Researcher: The target is antibiotic biosynthesis monooxygenase from Cyanophyceae: MSDSLLTIIARIKAQPGLEARMRQDLLSLLAPTRAESGCITFDLLQDTNDPTVFVLYENWKDQVTLDAHFQQPYVKQVLQAYEETLAEPIAILSLRKIESSRRSQTRE

The starting nanobody, numbered sequentially along its chain, is: QLQLVESGGGLVQAGGSMRLSCAASGSIRNQIMGWHRQAPGKQRELVAAIWKDNTDYDDSVKGRFTISRDNTKNTVYLQMNSLKVEDTAVYYCARSYSYDDLLRYWGQGTQVTVSS

Modeller: Every structure and binding effect discussed here is predicted by computation, not measured.

Researcher: The first round is L102Y. Binder Leu102, in CDR3, only grazes target Ile8, Gln63, Leu66, Phe70 and Ile92. What does tyrosine do?

Modeller: The score is about level, so the start remains the parent, the design that changes build on. Tyrosine settles against all of those residues except Gln63, but the closer contact brings no evident benefit.

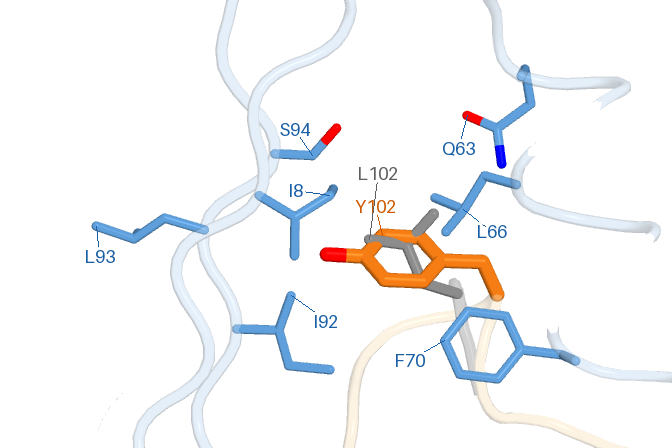
L102Y, with the old side chain gray, the new one orange, and target residues including Ile8, Leu66, Phe70 and Ile92 blue. Each close-up shows one of several predicted models, with close polar atoms joined by dashes; the text follows the consensus of the predictions, so the two can differ.

Researcher: What about D100S? Binder Asp100 rests against target Ile92 and hydrogen-bonds to its backbone.

Modeller: That is a predicted gain, and it becomes the parent. Serine still touches Ile92 but lacks the hydrogen bond. Perhaps shedding a charge beside a hydrophobic residue outweighs that bond.

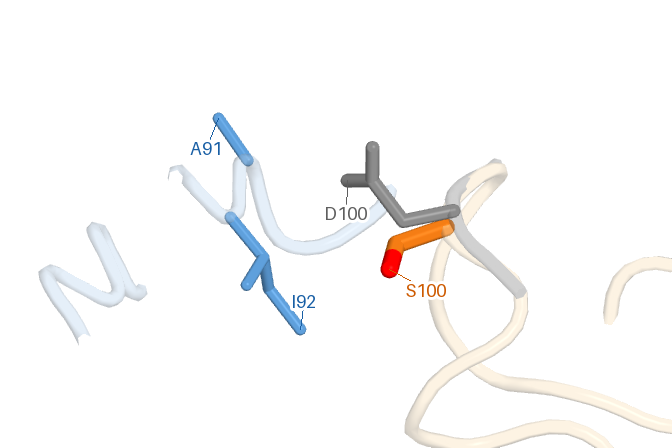
D100S beside target Ala91 and Ile92.

Researcher: Next is W51F+Y97L. In CDR2, Trp51 lies against target Glu88 and Pro89. In CDR3, Tyr97 contacts target Leu79, Tyr82 and Leu86, hydrogen-bonds to the Leu79 and Glu83 backbones, and pairs its own backbone with Ile90.

Modeller: The pair is inferior by the score. Phenylalanine reaches only Pro89, while leucine loses Leu86 and the side-chain hydrogen bonds. Reduced coverage may be responsible, though this round cannot separate the changes.

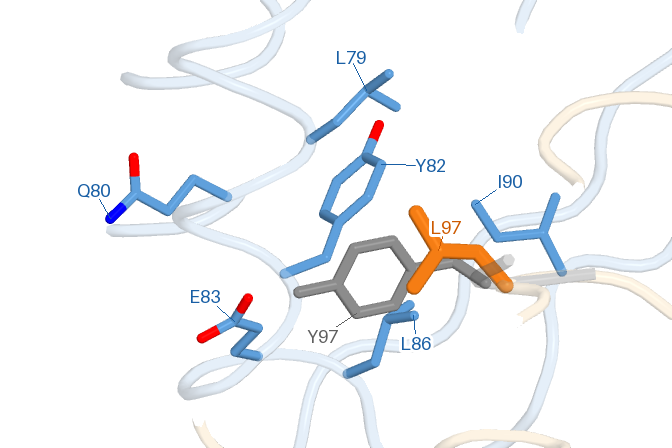
Y97L among target Leu79, Tyr82, Glu83, Leu86 and Ile90.

Researcher: And Y97F, which removes just the hydroxyl that bonds to target Leu79 and Glu83?

Modeller: It is computed to be neutral, and the parent stays. The ring retains target Leu79 and Tyr82, and the backbone pairing with Ile90 holds, suggesting that the hydroxyl is dispensable here.

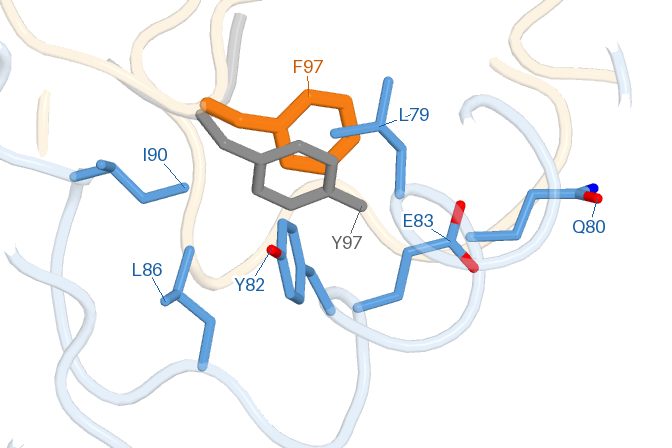
Y97F with target Leu79, Tyr82, Glu83 and Ile90.

Researcher: How does L103G+Y105W fare? In CDR3, Leu103 touches target Phe70, Ile90 and Ile92, while Tyr105 meets Leu79 and hydrogen-bonds to the Phe70 backbone.

Modeller: It is superior by the score, and both changes carry forward. Glycine makes no lasting contact, while tryptophan spans target Phe70 and Leu79. Binder Arg104 now lies against Phe70 and forms a salt bridge with target Asp67. Glycine's flexibility may let the loop seat both large side chains, but the credit belongs to the pair.

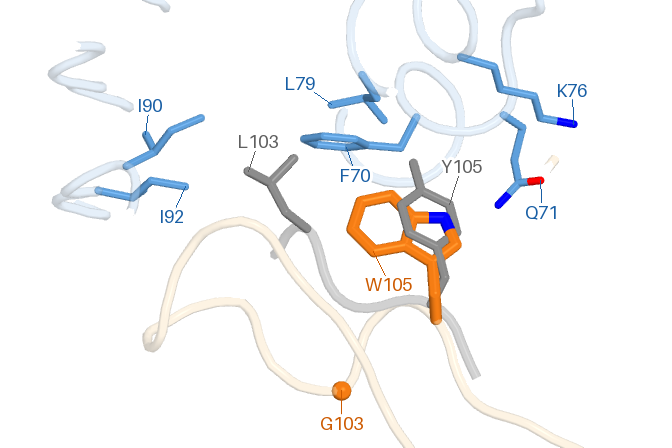
L103G+Y105W near target Phe70, Leu79, Ile90 and Ile92.

Researcher: Binder Lys52, in CDR2, has no stable contact with the target. Does K52R matter?

Modeller: The prediction hardly moves, so lysine stays. Arginine just brushes target Ala87, probably too lightly to count.

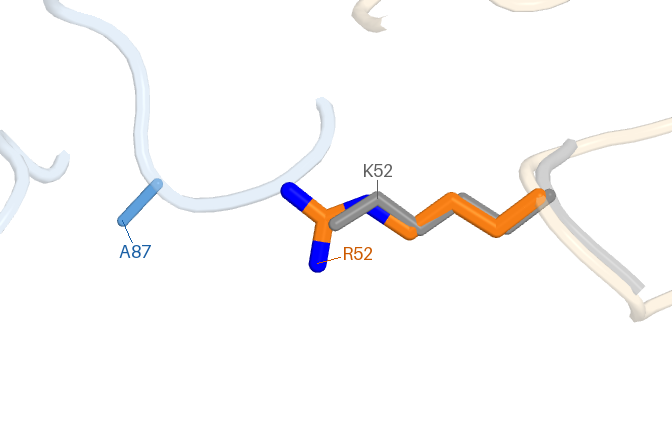
K52R beside target Ala87.

Researcher: Then R29H+W105I. Arg29, in CDR1, skims target Glu83, and binder Trp105 covers target Phe70 and Leu79.

Modeller: Together they give a predicted loss. Histidine grazes target Gln15, and isoleucine finds no steady partner. Binder Arg104 loses its salt bridge and its Phe70 contact, although binder Leu102 gains hydrophobic contacts. A rearranged CDR3 is a plausible cause, but neither change is isolated.

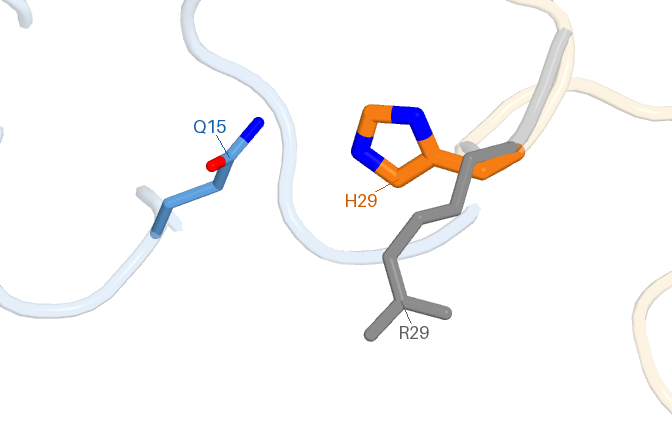
R29H near target Gln15, with the old binder laid onto the new pose.

Researcher: What of Y97L alone? In this parent, Tyr97 touches target Tyr82, Leu86 and Ile90, and bonds to the Leu79 and Ile90 backbones.

Modeller: It is computed to be strongly unfavorable. The model cannot place this nanobody reliably, so there are no new contacts to explain the result.

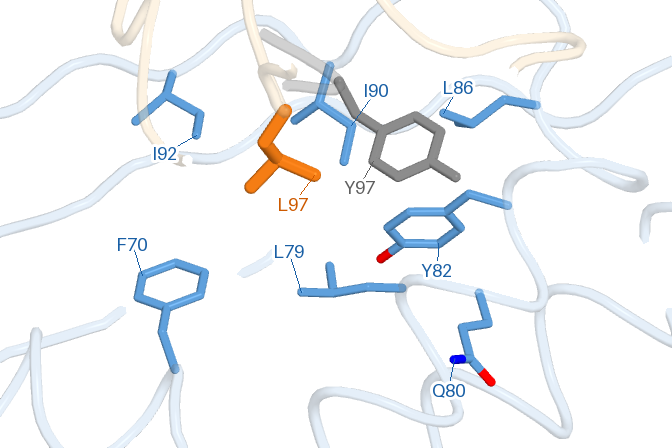
Y97L with target Leu79, Tyr82, Leu86 and Ile90.

Researcher: And W51F alone, where the binder's tryptophan covers target Glu88 and Pro89?

Modeller: The predicted loss is large. Phenylalanine keeps only Pro89, and binder Asn30 loses its bond to the target's Tyr82 backbone and its packing against Glu83. The larger ring may help hold the neighboring CDR1 in place. W51F and Y97L each cost more here than they did together in an earlier parent, so the background seems to matter.

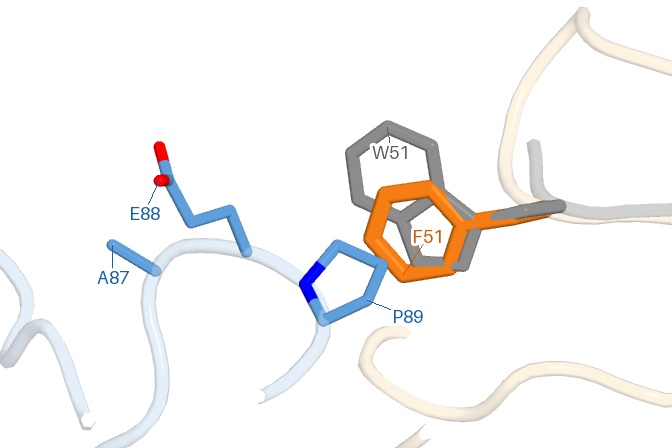
W51F beside target Ala87, Glu88 and Pro89.

Researcher: Ser27, in CDR1, sits against target Glu83. What happens with S27K?

Modeller: The change is computed to be favorable and joins the parent. Lysine still lies against Glu83, while binder Tyr97 gives up its bond to the target's Leu79 backbone. A positive charge near the glutamate may help, though no salt bridge appears.

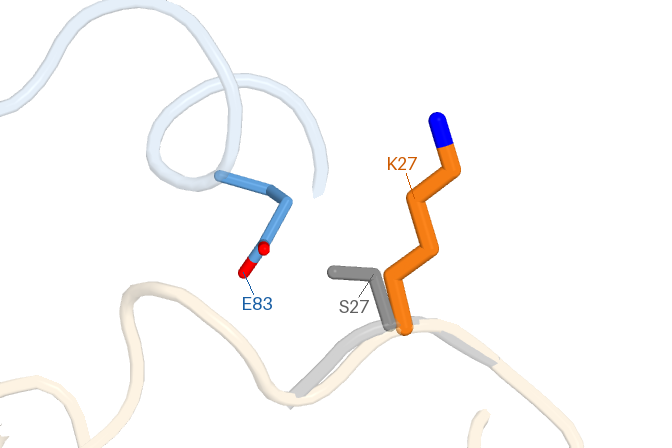
S27K beside target Glu83.

Researcher: Now Y97F+Y99M. Binder Tyr97 contacts target Tyr82, Glu83, Leu86 and Ile90, with a hydrogen bond to Glu83, and binder Tyr99 rests on target Pro89.

Modeller: By the score, this is inferior to the parent. Phenylalanine keeps the hydrophobic contacts without the Glu83 bond, methionine only skims Pro89 and Ile90, and binder Trp51 loses target Glu88. The earlier neutral Y97F casts suspicion on Y99M, but the parent has since changed.

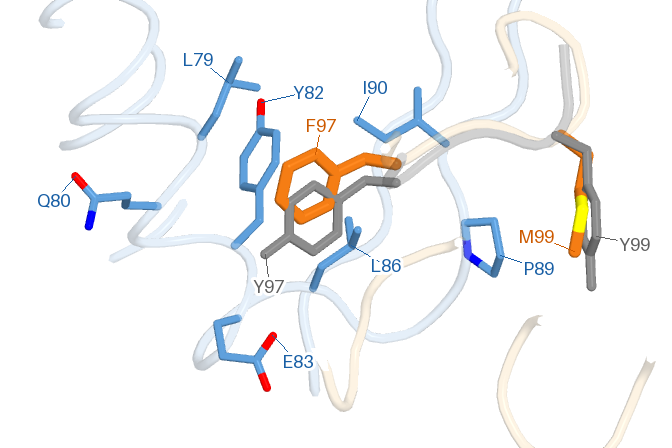
Y97F+Y99M among target Tyr82, Glu83, Leu86, Pro89 and Ile90.

Researcher: What about R29N+R104L? Binder Arg29 bonds through its backbone to target Glu83, while binder Arg104 pairs with target Asp67 and leans on Phe70.

Modeller: That is computed to be unfavorable. Asparagine preserves the backbone bond, but leucine merely brushes target Leu79, and binder Trp105 slips off Phe70. Losing the salt bridge and nearby packing seems the likelier cause, although both changes could contribute.

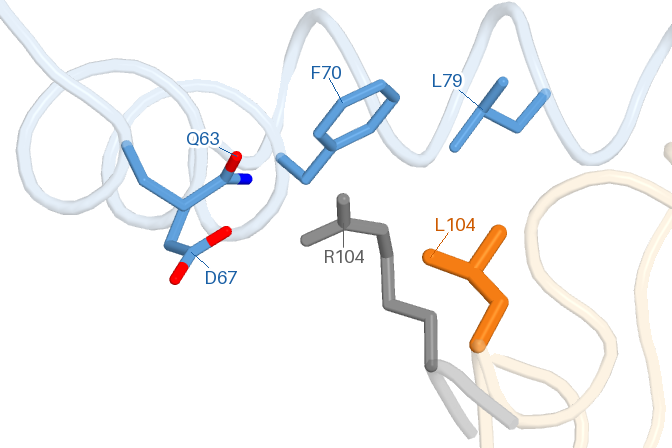
R104L with target Gln63, Asp67, Phe70 and Leu79.

Researcher: K52R comes up again on the current parent, where Lys52 still has no steady partner. What is the result?

Modeller: There is no appreciable predicted gain or loss, and the parent stands. Arginine makes only glancing contact with target Leu86 and Ala87, which fits a peripheral position.

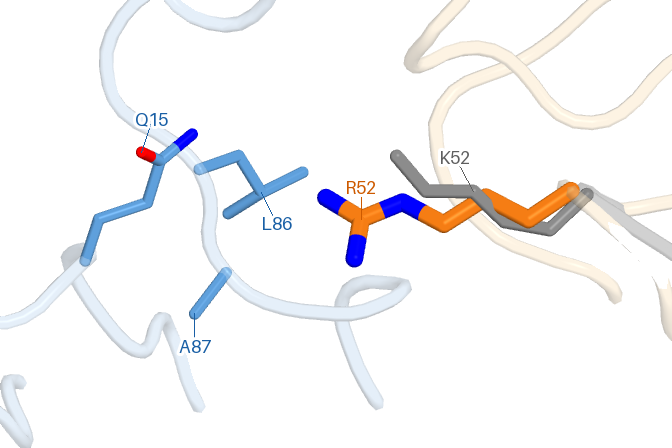
K52R near target Gln15, Leu86 and Ala87.

Researcher: Ile32, in CDR1, touches target Pro89. How does I32L compare?

Modeller: It is far inferior by the score. Leucine loses the proline, and binder Tyr97 trades target Glu83 and Leu86 for Leu79. A new salt bridge from binder Arg29 to Glu83 does not compensate. Since these side chains are the same size, the fit probably depends on where they branch.

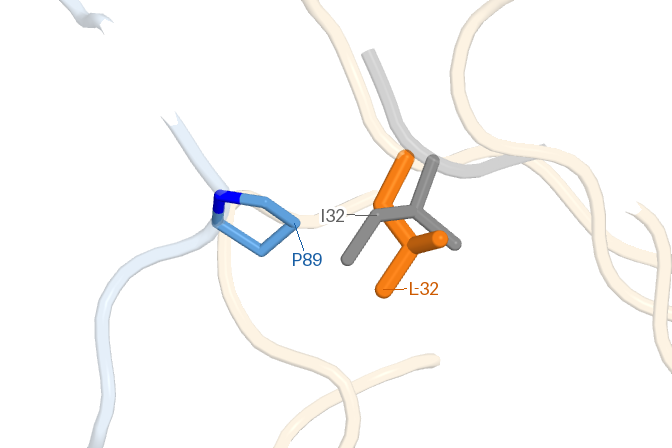
I32L beside target Pro89.

Researcher: Next is S100L+R104L. Binder Ser100 lightly touches target Ile92, and binder Arg104 holds target Asp67 and Phe70.

Modeller: A large predicted loss follows, and no dependable bound arrangement emerges. Leucine cannot form the Asp67 salt bridge, which may contribute, but without contacts the cause stays uncertain.

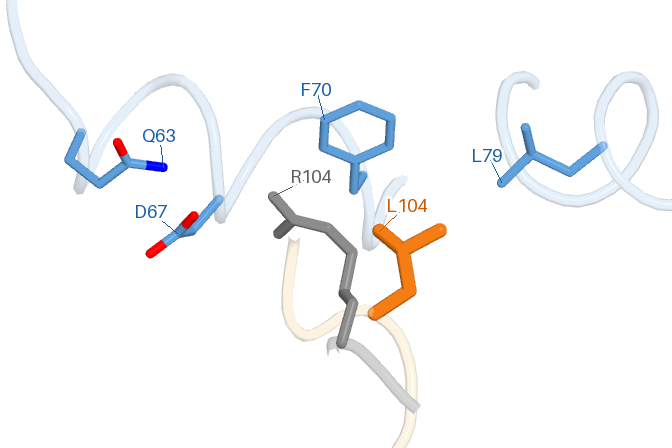
R104L near target Gln63, Asp67, Phe70 and Leu79.

Researcher: And Y97H+D101G? Binder Tyr97 sits among target Tyr82, Glu83, Leu86 and Ile90, while binder Asp101 just reaches target Phe70.

Modeller: The combination is computed to be unfavorable. Histidine keeps most of tyrosine's partners and bonds to the target's Leu79 backbone, while glycine has no lasting contact. Binder Arg104 loses Asp67 and Phe70, and binder Ser98 loses its bond to Ile90. The cost may come from CDR3 shifting, which either change could cause.

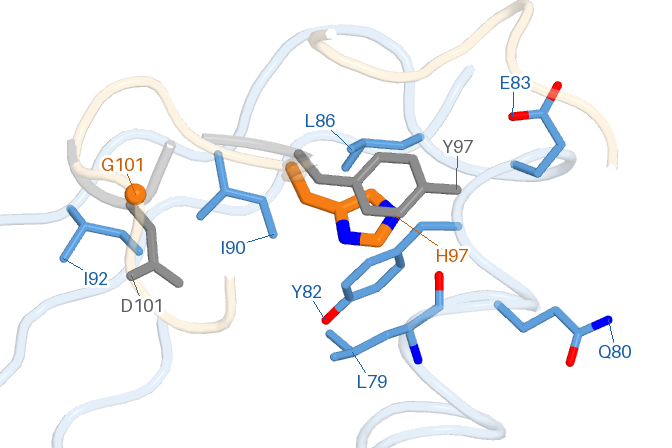
Y97H+D101G with target Leu79, Tyr82, Leu86, Ile90 and Ile92.

Researcher: What does Y97V do at that same site, between target Tyr82, Glu83, Leu86 and Ile90?

Modeller: It roughly ties with the parent by the score, so tyrosine stays. Valine touches target Leu79 and Ile90 and preserves the backbone pairing. Binder Leu2 gains target Lys76, and binder Ser100 bonds to the target's Ile92 backbone, perhaps offsetting the smaller side chain. A ring appears optional, and valine's preference for an extended backbone may explain why it fares better than leucine.

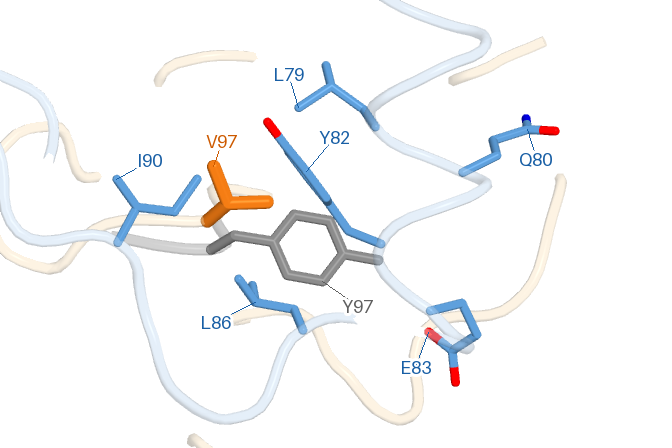
Y97V among target Leu79, Tyr82, Leu86 and Ile90.

Researcher: How about N30H+Y97V? Besides that tyrosine, it replaces Asn30 in CDR1, which hydrogen-bonds to the backbones of target Tyr82 and Leu86 and contacts Glu83.

Modeller: This is computed to be strongly unfavorable. Histidine keeps Glu83 but loses the bonds to Tyr82 and Leu86, while valine contacts Tyr82, Leu86 and Ile90. Since Y97V alone is neutral in this parent, N30H is implicated, at least alongside valine. Its ring probably cannot reproduce the amide's bonding geometry.

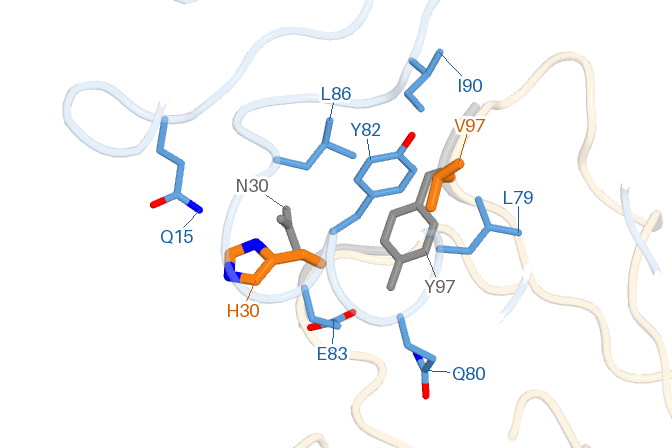
N30H+Y97V near target Tyr82, Glu83, Leu86 and Ile90.

Researcher: Which design is best overall?

Modeller: The one carrying S27K+D100S+L103G+Y105W. It is far superior to the start by the score, with moderate confidence in its predicted interface. Its sequence is: QLQLVESGGGLVQAGGSMRLSCAASGKIRNQIMGWHRQAPGKQRELVAAIWKDNTDYDDSVKGRFTISRDNTKNTVYLQMNSLKVEDTAVYYCARSYSYSDLGRWWGQGTQVTVSS

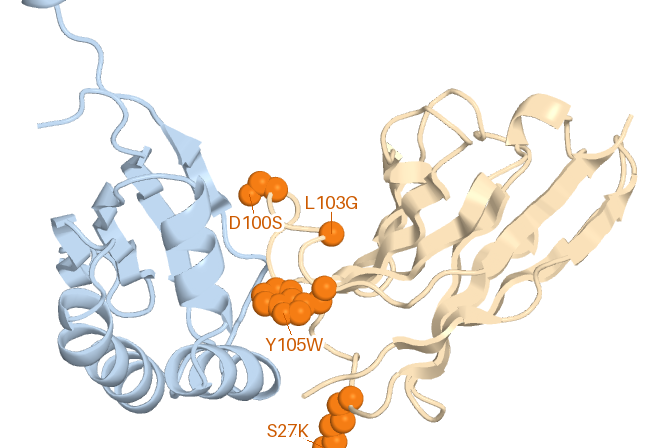
The whole final complex, with the target pale blue, the binder pale orange, and side chains that differ from the start as orange spheres.

Researcher: So what does this target want from a binder?

Modeller: The predictions favor a close fit around target Pro89, supplied by binder Ile32 and Trp51, probably helped by Tyr99. They also favor hydrogen bonds to exposed target backbone, from the amide of binder Asn30 to Tyr82 and Leu86, and from binder Ser98 and the backbone of position 97 to Ile90. That position accepts tyrosine, valine or, in an earlier parent, phenylalanine.

Against the target's helices, the favored binder combines Gly103, Arg104 and Trp105, offering a positive charge to Asp67 and a broad ring to Phe70 and Leu79. Lysine is preferred at binder position 27, beside target Glu83, and small, neutral serine at 100, beside target Ile92.

The predictions argue against leucine at binder position 32 or 97 and phenylalanine at 51. On the evidence of paired changes, they also discourage histidine at 30 and aliphatic replacements for Arg104 or Trp105.